# Side-chain replacements in a minibinder against an AA1-like domain

The target is an AA1-like domain-containing protein from Hyphomicrobiales.

Target sequence: MKLIASLLASTPLAAMPSLSVHAECRFSPFSFFPDRNDSVRVEVATDTNSFCDNSFREGPGYKFTKISVVSAPPHGIIATLGPMHYAYHALPNFKGTDQYTLKACAVVQGRHGCSTLTYVVTVQ

Starting binder sequence: VSKESEKDSGYFELDLEDMDPYLKKIVLEVLISVLEEGPDTKEEIIELIEEKFEEAAKTLDEEIKKELREAIEKNKDEMIKLFLAIAKKKQ

Modelled complex:
């Protein structure tokens, strides 16, 4: 019993994380290839407590140049905060499905192109 | 009168590219606070933007507060346009 209690000592220090937690958005895993001018669909789950923001990741020879809003969300707002950073927030008291579409442009190994990303949002 | 720009009324572009990420979050928090109040008129929107900015900036150093004020003023017309479009959708 003592050894088990000692091993659990760190568990109380970890304490239950704040379970009021999920002010955050969650995105389905997705990939896109601007140099192929592809289109992808992304599923998002969020609430109305904070902006649901995201930044794309750059890599070797892969630089984002611009985000454009192709279609604004009818039940929310979408803000672009730079060439690879954006944020969604639902309108007050909205719960249900929303959707927005972005065009993300990049230079990939010297080739310029833009992907179209359609975000289907479930607001809880 | 129907215009194609109405299809894009639910978005806005903020000119914050050079701003410290911490200060960007404060601007977004101001926007959330105004959004939650649900203003209906341009005058209400302007008053709320100023009120929520002063609330968010109350504890900031004056240099930082000046930078935030400049960012709000630079983007104020876009924010007003956004919140007017939101008010229109409620009707």
């Amino acid at each position: 019993m003592k050894l088990i209690a000692s091993l659990l000592a760190s568990t109380p220090l970890a304490a239950m994380p704040s379970l009021s937690v999920h002010a955050e958005c969650r995105f389905s895993p997705f990939s896109f290839f601007p140099d192929r001018n592809d289109s992808v669909r992304v599923e998002v789950a969020t609430d109305t407590n904070s902006f649901c923001d995201n930044s794309f990741r750059e890599g070797p020879g892969y630089k984002f140049t611009k985000i454009s809003v192709v279609s604004a969300p009818p039940h929310g707002i979408i803000a672009t905060l730079g060439p690879m950073h954006y944020a969604y927030h639902a309108l007050p008291n909205f719960k249900g499905t929303d959707q927005y579409t972005l065009k993300a442009c990049a230079v990939v190994q010297g080739r310029h192109g833009c992907s179209t990303l359609t975000y289907v949002v479930t607001v809880q | 009168v129907s215009k194609e720009s109405e299809k894009d009324s639910g978005y806005f572009e903020l000119d914050l590219e050079d701003m410290d990420p911490y200060l960007k979050k404060i601007v977004l928090e101001v926007l959330i606070s105004v959004l939650e109040e649900g203003p209906d008129t341009k005058e209400e929107i302007i008053e709320l933007i100023e009120e929520k900015f002063e609330e968010a900036a109350k504890t900031l150093d004056e240099e930082i507060k000046k930078e935030l004020r400049e960012a709000i003023e630079k983007n104020k017309d876009e924010m007003i346009k956004l919140f007017l479009a939101i008010a229109k959708k409620k009707q």

All structures and outcomes are computed predictions, not experimental measurements.

## F12T

In this model, F12T leaves the binder much better at binding the target, and it is carried forward. Phe12, in the binder's strand, packs against target Ile77 and Ala79 and forms a backbone hydrogen bond with Thr80. Thr12 gives up Ile77, keeps the rest and adds backbone pairing with Ile78, while binder Leu28 gains target Ala87. A small, β-branched residue plausibly lets the strands pair more closely.

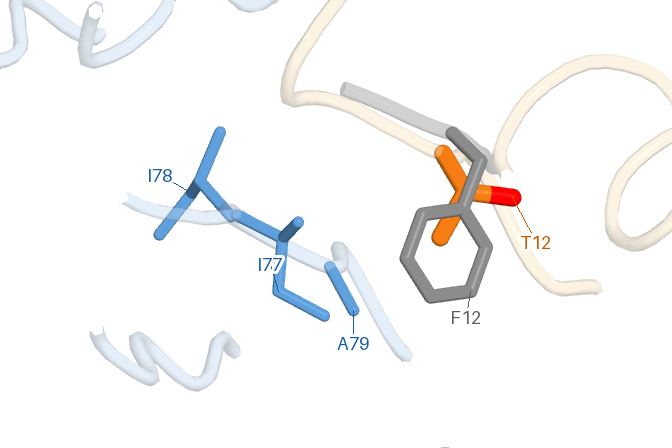
F12T beside target Ile77, Ile78 and Ala79, with the old side chain gray, the new one orange and target residues blue. Here and below, any dashes link polar atoms that lie close in one sampled model; only those that persist from model to model count as bonds in the text.

## Y11V

With Y11V, the binding outlook is likely positive, and the replacement is kept. Val11 rests on target Val69, Ala72 and Ile78, just as the tyrosine does, so the contacts do not explain the gain. Valine's preference for strands may contribute.

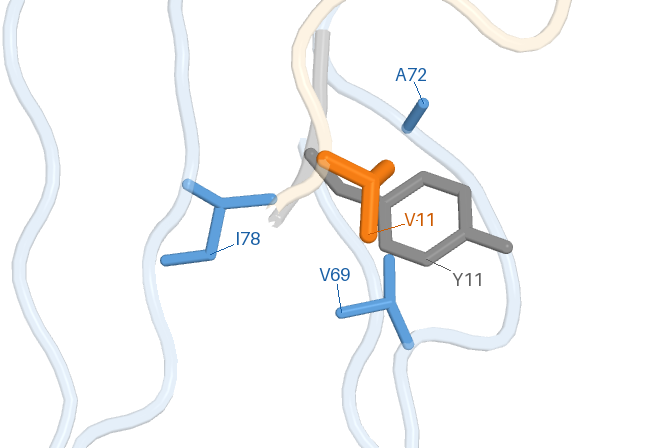
Y11V with target Val69, Ala72 and Ile78.

## L14I and K89M

With L14I and K89M together, predicted affinity falls sharply. The binder shifts, and strand residue 14 trades target Leu81 for Ala79 and adds backbone pairing with Ile78, which binder Gly10 loses. In the third helix, Lys89 donates a hydrogen bond to the backbone of target Pro74, which the methionine side chain cannot do. This variant does not separate the two effects.

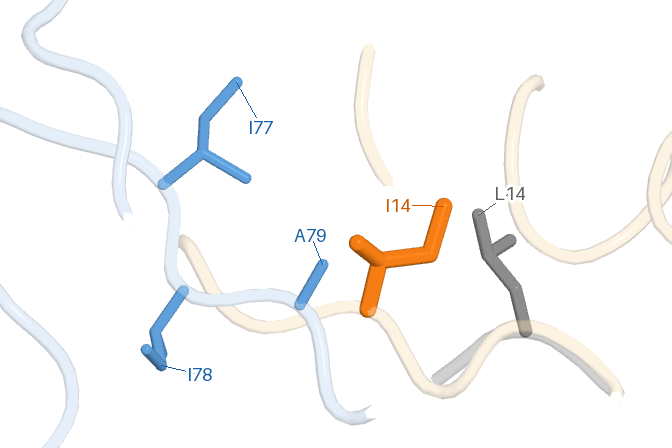
L14I near target Ile77, Ile78 and Ala79, with the old binder laid onto the new pose.

## E13I

The E13I variant is predicted to bind far more weakly than the best design so far. Strand residue Glu13 only grazes target Lys66 and Thr80, and Ile13 only grazes Ile77 and Ile78. However, the binder moves, breaking the backbone bonds from its Gly10 to target Ile78 and its Thr12 to Thr80. The lost pairing probably matters more than the side chain's own contacts.

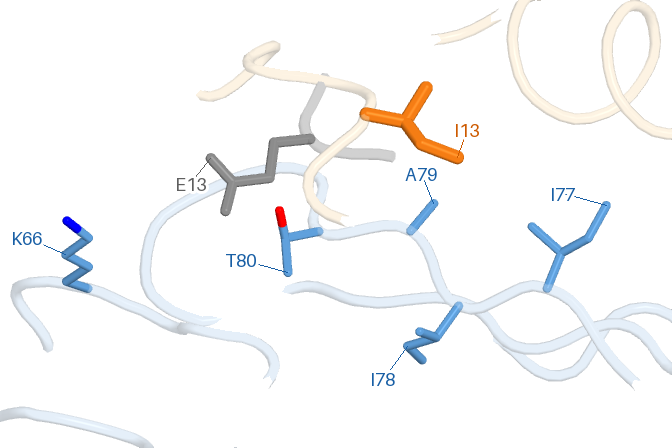
E13I with target Lys66 and Ile77 through Thr80.

## L14I

Carrying L14I alone, the binder is expected to bind less readily. Ile14 retains leucine's backbone bond to target Thr80 and its packing against Leu81, and binder Glu13 even gains a salt bridge to target Lys66. These contacts do not account for the decline, though branching nearer the backbone may fit less well here.

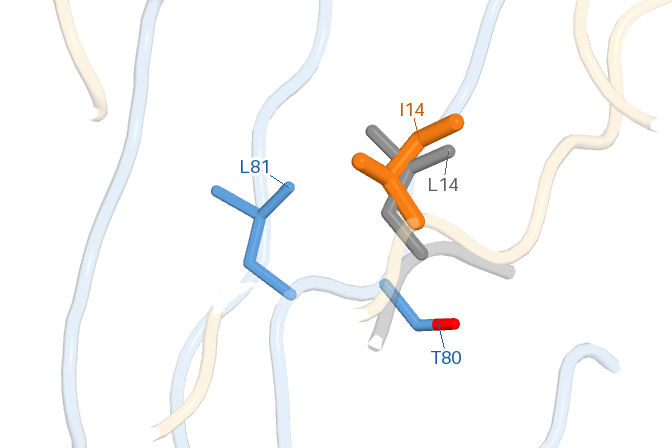
L14I beside target Thr80 and Leu81.

## E17T

Should E17T be made, recognition of the target is predicted to deteriorate greatly. Glu17, in the loop after the binder's strand, lies against target Pro83, whereas Thr17 touches Gly82 and pairs with the Thr80 backbone. The strand appears to slide: binder Leu14 pairs with target Ile78 in place of Gly10, and Val11 leaves target Val69 and Ala72.

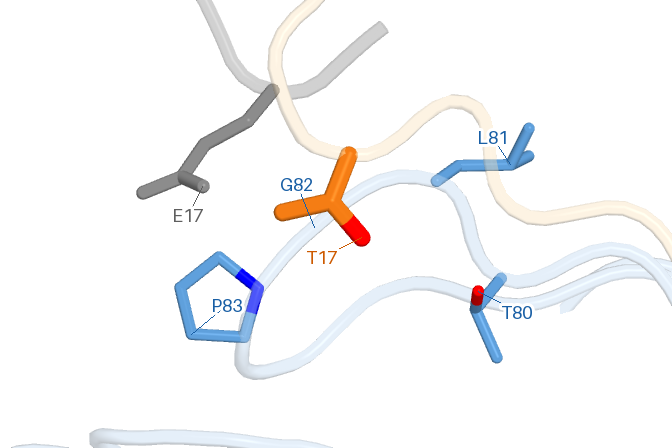
E17T near target Thr80 through Pro83, with the old binder laid onto the new pose.

## L28I

In this model, L28I makes the binder much worse at binding. Leu28, in the first helix, packs against target Phe51, Leu81 and Ala87. Ile28 no longer reaches Ala87, and binder Ile32 loses target Ser50, although binder Ile86 gains Ile77. The residues are isomers, so this hydrophobic patch seems sensitive to shape.

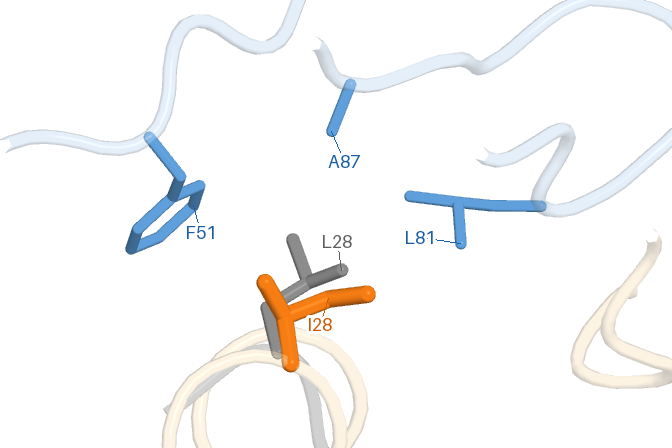
L28I with target Phe51, Leu81 and Ala87.

## L14I and D61N

For L14I with D61N, the predicted binding outlook is strongly negative. The model cannot place the binder reliably, so new contacts cannot be described. Binder loop residue Asp61 has no stable contact with the target beforehand. L14I is unfavorable alone, but why the pair fares worse still is unclear.

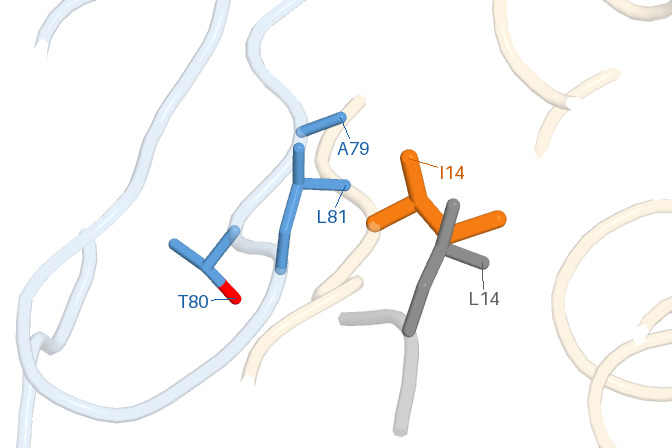
L14I near target Ala79, Thr80 and Leu81, with the variant laid onto the earlier design's pose.

## E17I and K24L

If E17I and K24L are combined, affinity will probably decrease steeply. In the first helix, Leu24 packs against target Leu81, which lysine only brushes, but loop residue Ile17 loses Pro83. The binder shifts, and its Gly10 and Val11 both leave target Ile78. The added hydrophobic contact apparently cannot compensate, and neither replacement can be singled out.

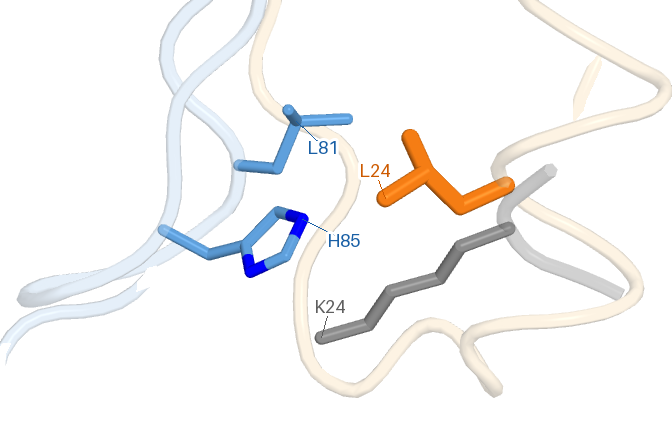
K24L with target Leu81 and His85.

## I32T and K66E

The variant with I32T and K66E is predicted to bind more tightly than the best design so far, and both replacements are carried forward. Ile32, in the first helix, packs against target Ser50, Phe51 and His89. Thr32 keeps only His89 but adds a hydrogen bond to it, while binder Leu35 and Ile86 gain target Ile77. Binder residue 66, in the third helix, has no persistent target contact in either form. A hydroxyl beside histidine is a plausible benefit, but the charge reversal may also contribute.

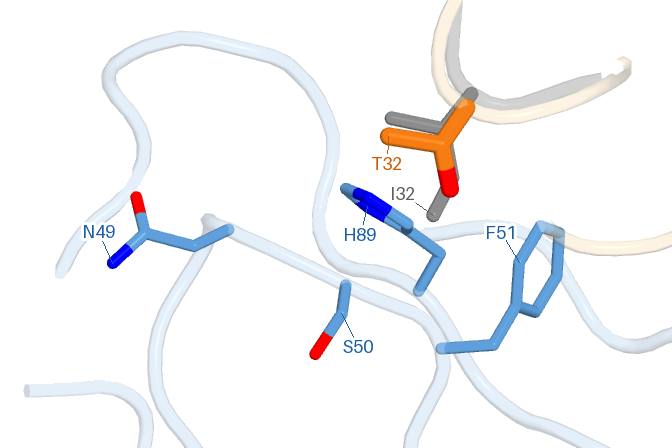
I32T with target Asn49, Ser50, Phe51 and His89.

## E13I with Thr32 and Glu66 present

Given E13I on this background, the binder is expected to bind about as before, and the replacement is not kept. Glu13 skims target Lys66 and Thr80, and Ile13 skims only Thr80. This time the binder stays in place, suggesting that the earlier penalty depends on the surrounding sequence.

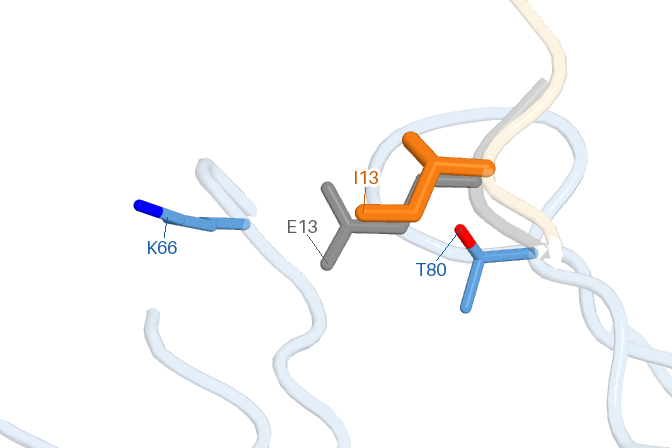
E13I near target Lys66 and Thr80.

## K90A

Should K90A be made, predicted recognition continues essentially unaltered, so Lys90 stays. Neither side chain at this position in the binder's third helix holds a contact with the target, which fits the lack of effect.

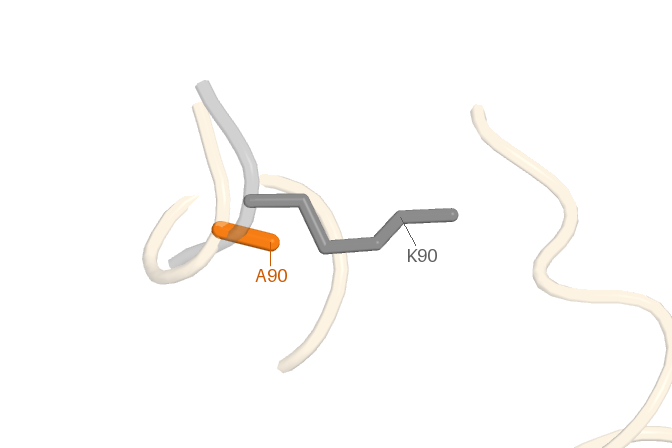
K90A, with no target residue close enough to be drawn.

## T12R and E36D

In this model, T12R with E36D leaves binding no better or worse, and neither is adopted. Arg12 keeps backbone pairing with target Ile78, loses Thr80 and Ala79, and reaches Leu91 and the Pro74 backbone. In the first helix, Asp36 loses glutamate's marginal contact with target Asn49. The binder shifts, with its Val11 leaving target Val69 and Ala72 and its Leu14 gaining Ile78 and Ala79. Gains and losses may roughly cancel.

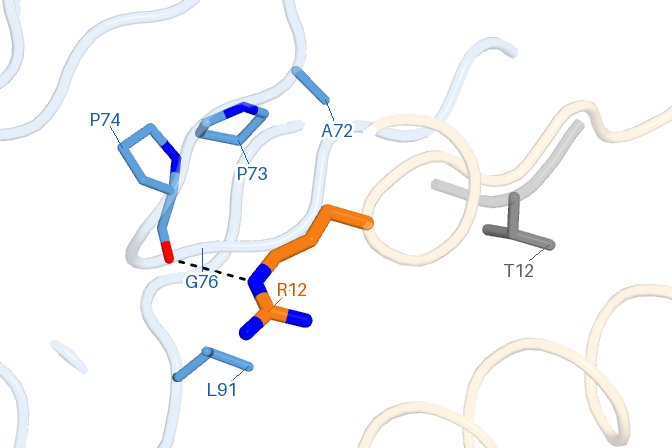
T12R near target Ala72, Pro73, Pro74, Gly76 and Leu91, with the old binder laid onto the new pose.

## M19P

For M19P, the binding outlook is likely negative. Binder loop residue Met19 makes no lasting target contact, whereas Pro19 packs against target His85 and binder Leu14 gains backbone pairing with Gly82. However, binder Glu17 loses target Pro83, and Thr32 loses its hydrogen bond to His89. Proline's constrained backbone may reshape the loop at the expense of these contacts.

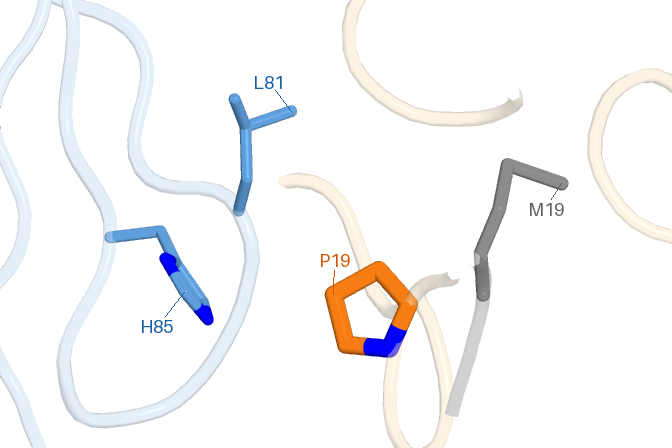
M19P with target Leu81 and His85.

## K58A

With K58A, affinity will probably stay put, and the best design so far is unchanged. This position in the binder's second helix engages the target neither as lysine nor as alanine.

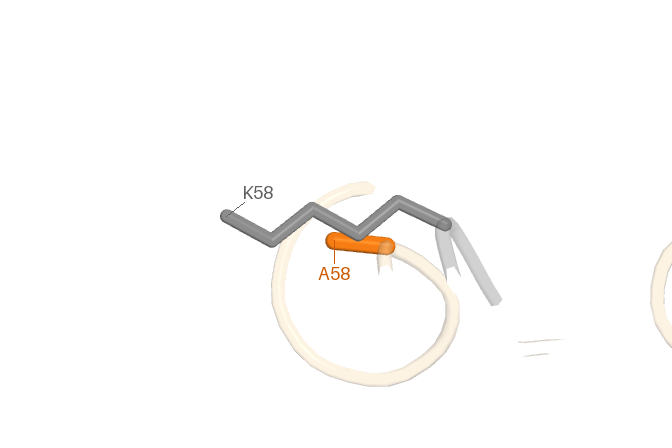
K58A, with no target residue near enough to show.

## V11L and L35K

The variant with V11L and L35K is predicted to bind much more weakly than the best design so far. Leu11 keeps target Val69 but loses Ala72 and Ile78. In the first helix, Leu35 packs against target Ile77, His89 and Pro92, while Lys35 packs against Ile77 and Leu91 and hydrogen bonds to the Pro73 and Gly76 backbones. The binder moves, separating its Thr12 from target Ile78 and its Leu28 from Leu81. Either replacement could drive the disruption.

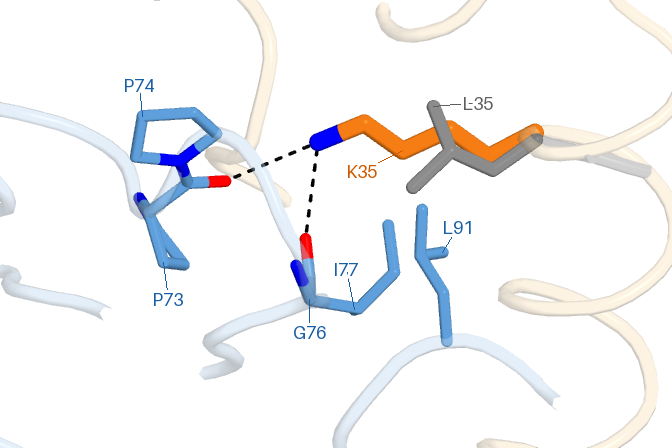
L35K near target Pro73, Pro74, Gly76, Ile77 and Leu91, with the old binder laid onto the new pose.

## L31K

Carrying L31K, the binder is expected to bind far less readily, and no dependable arrangement of the complex emerges. Leu31, in the first helix, packs against target Phe51. Lysine probably brings a charge into a hydrophobic contact, where shedding water is costly.

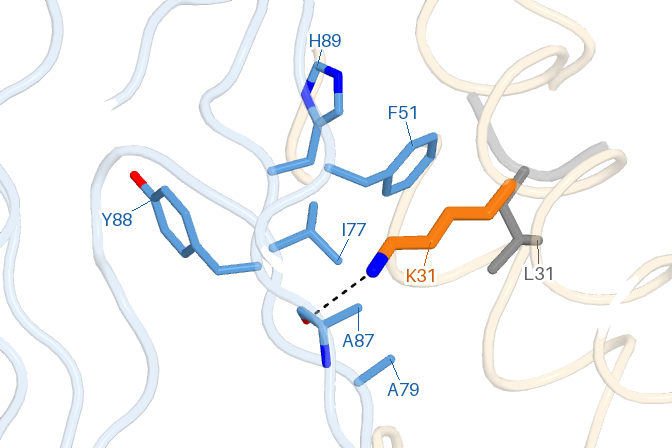
L31K with target Phe51, Ile77, Ala79, Ala87, Tyr88 and His89.

## The resulting design

The best design overall carries Y11V, F12T, I32T and K66E. It is predicted to bind far better than the starting binder, and its interface is modelled with confidence.

Final binder sequence: VSKESEKDSGVTELDLEDMDPYLKKIVLEVLTSVLEEGPDTKEEIIELIEEKFEEAAKTLDEEIKEELREAIEKNKDEMIKLFLAIAKKKQ

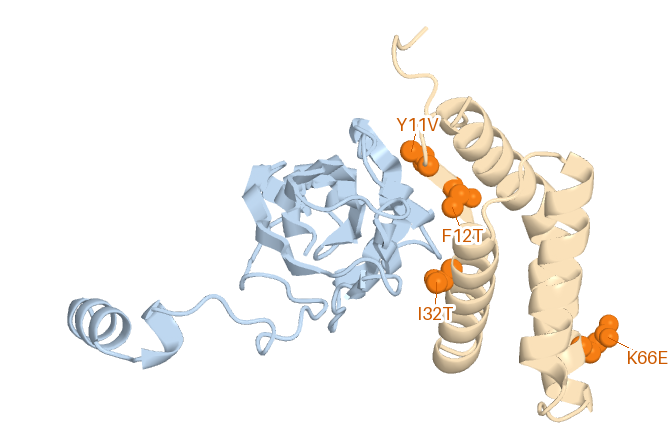
The final complex, with the target pale blue, the binder pale orange and side chains that differ from the start as orange spheres.

## What this target wants from a binder

The predictions favor a binder strand that pairs with the target backbone, through Gly10 and Thr12 at target Ile78, and Thr12 and Leu14 at target Thr80. Small, β-branched side chains suit positions 11 and 12 better than aromatic rings: valine against target Val69, Ala72 and Ile78, and threonine against Ala79. Position 14 prefers leucine to isoleucine beside target Leu81, and Glu17 is worth keeping against Pro83.

They also favor hydrophobic packing from the helices. Binder Leu28 covers target Phe51, Leu81 and Ala87, Leu31 meets Phe51, and Leu35 lies against Ile77, His89 and Pro92. Binder Leu82 and Ile86, never varied, also cover Ile77, with Ile86 reaching Leu91. Thr32 supplies a hydrogen bond to target His89, though its predicted benefit is not separated from that of K66E.

The models argue against isoleucine at binder positions 14 and 28, threonine at 17, proline at 19 and lysine at 31. Replacements that displace the strand usually weaken predicted binding even when they create contacts, while alanine at the noncontacting positions 58 and 90 makes little difference.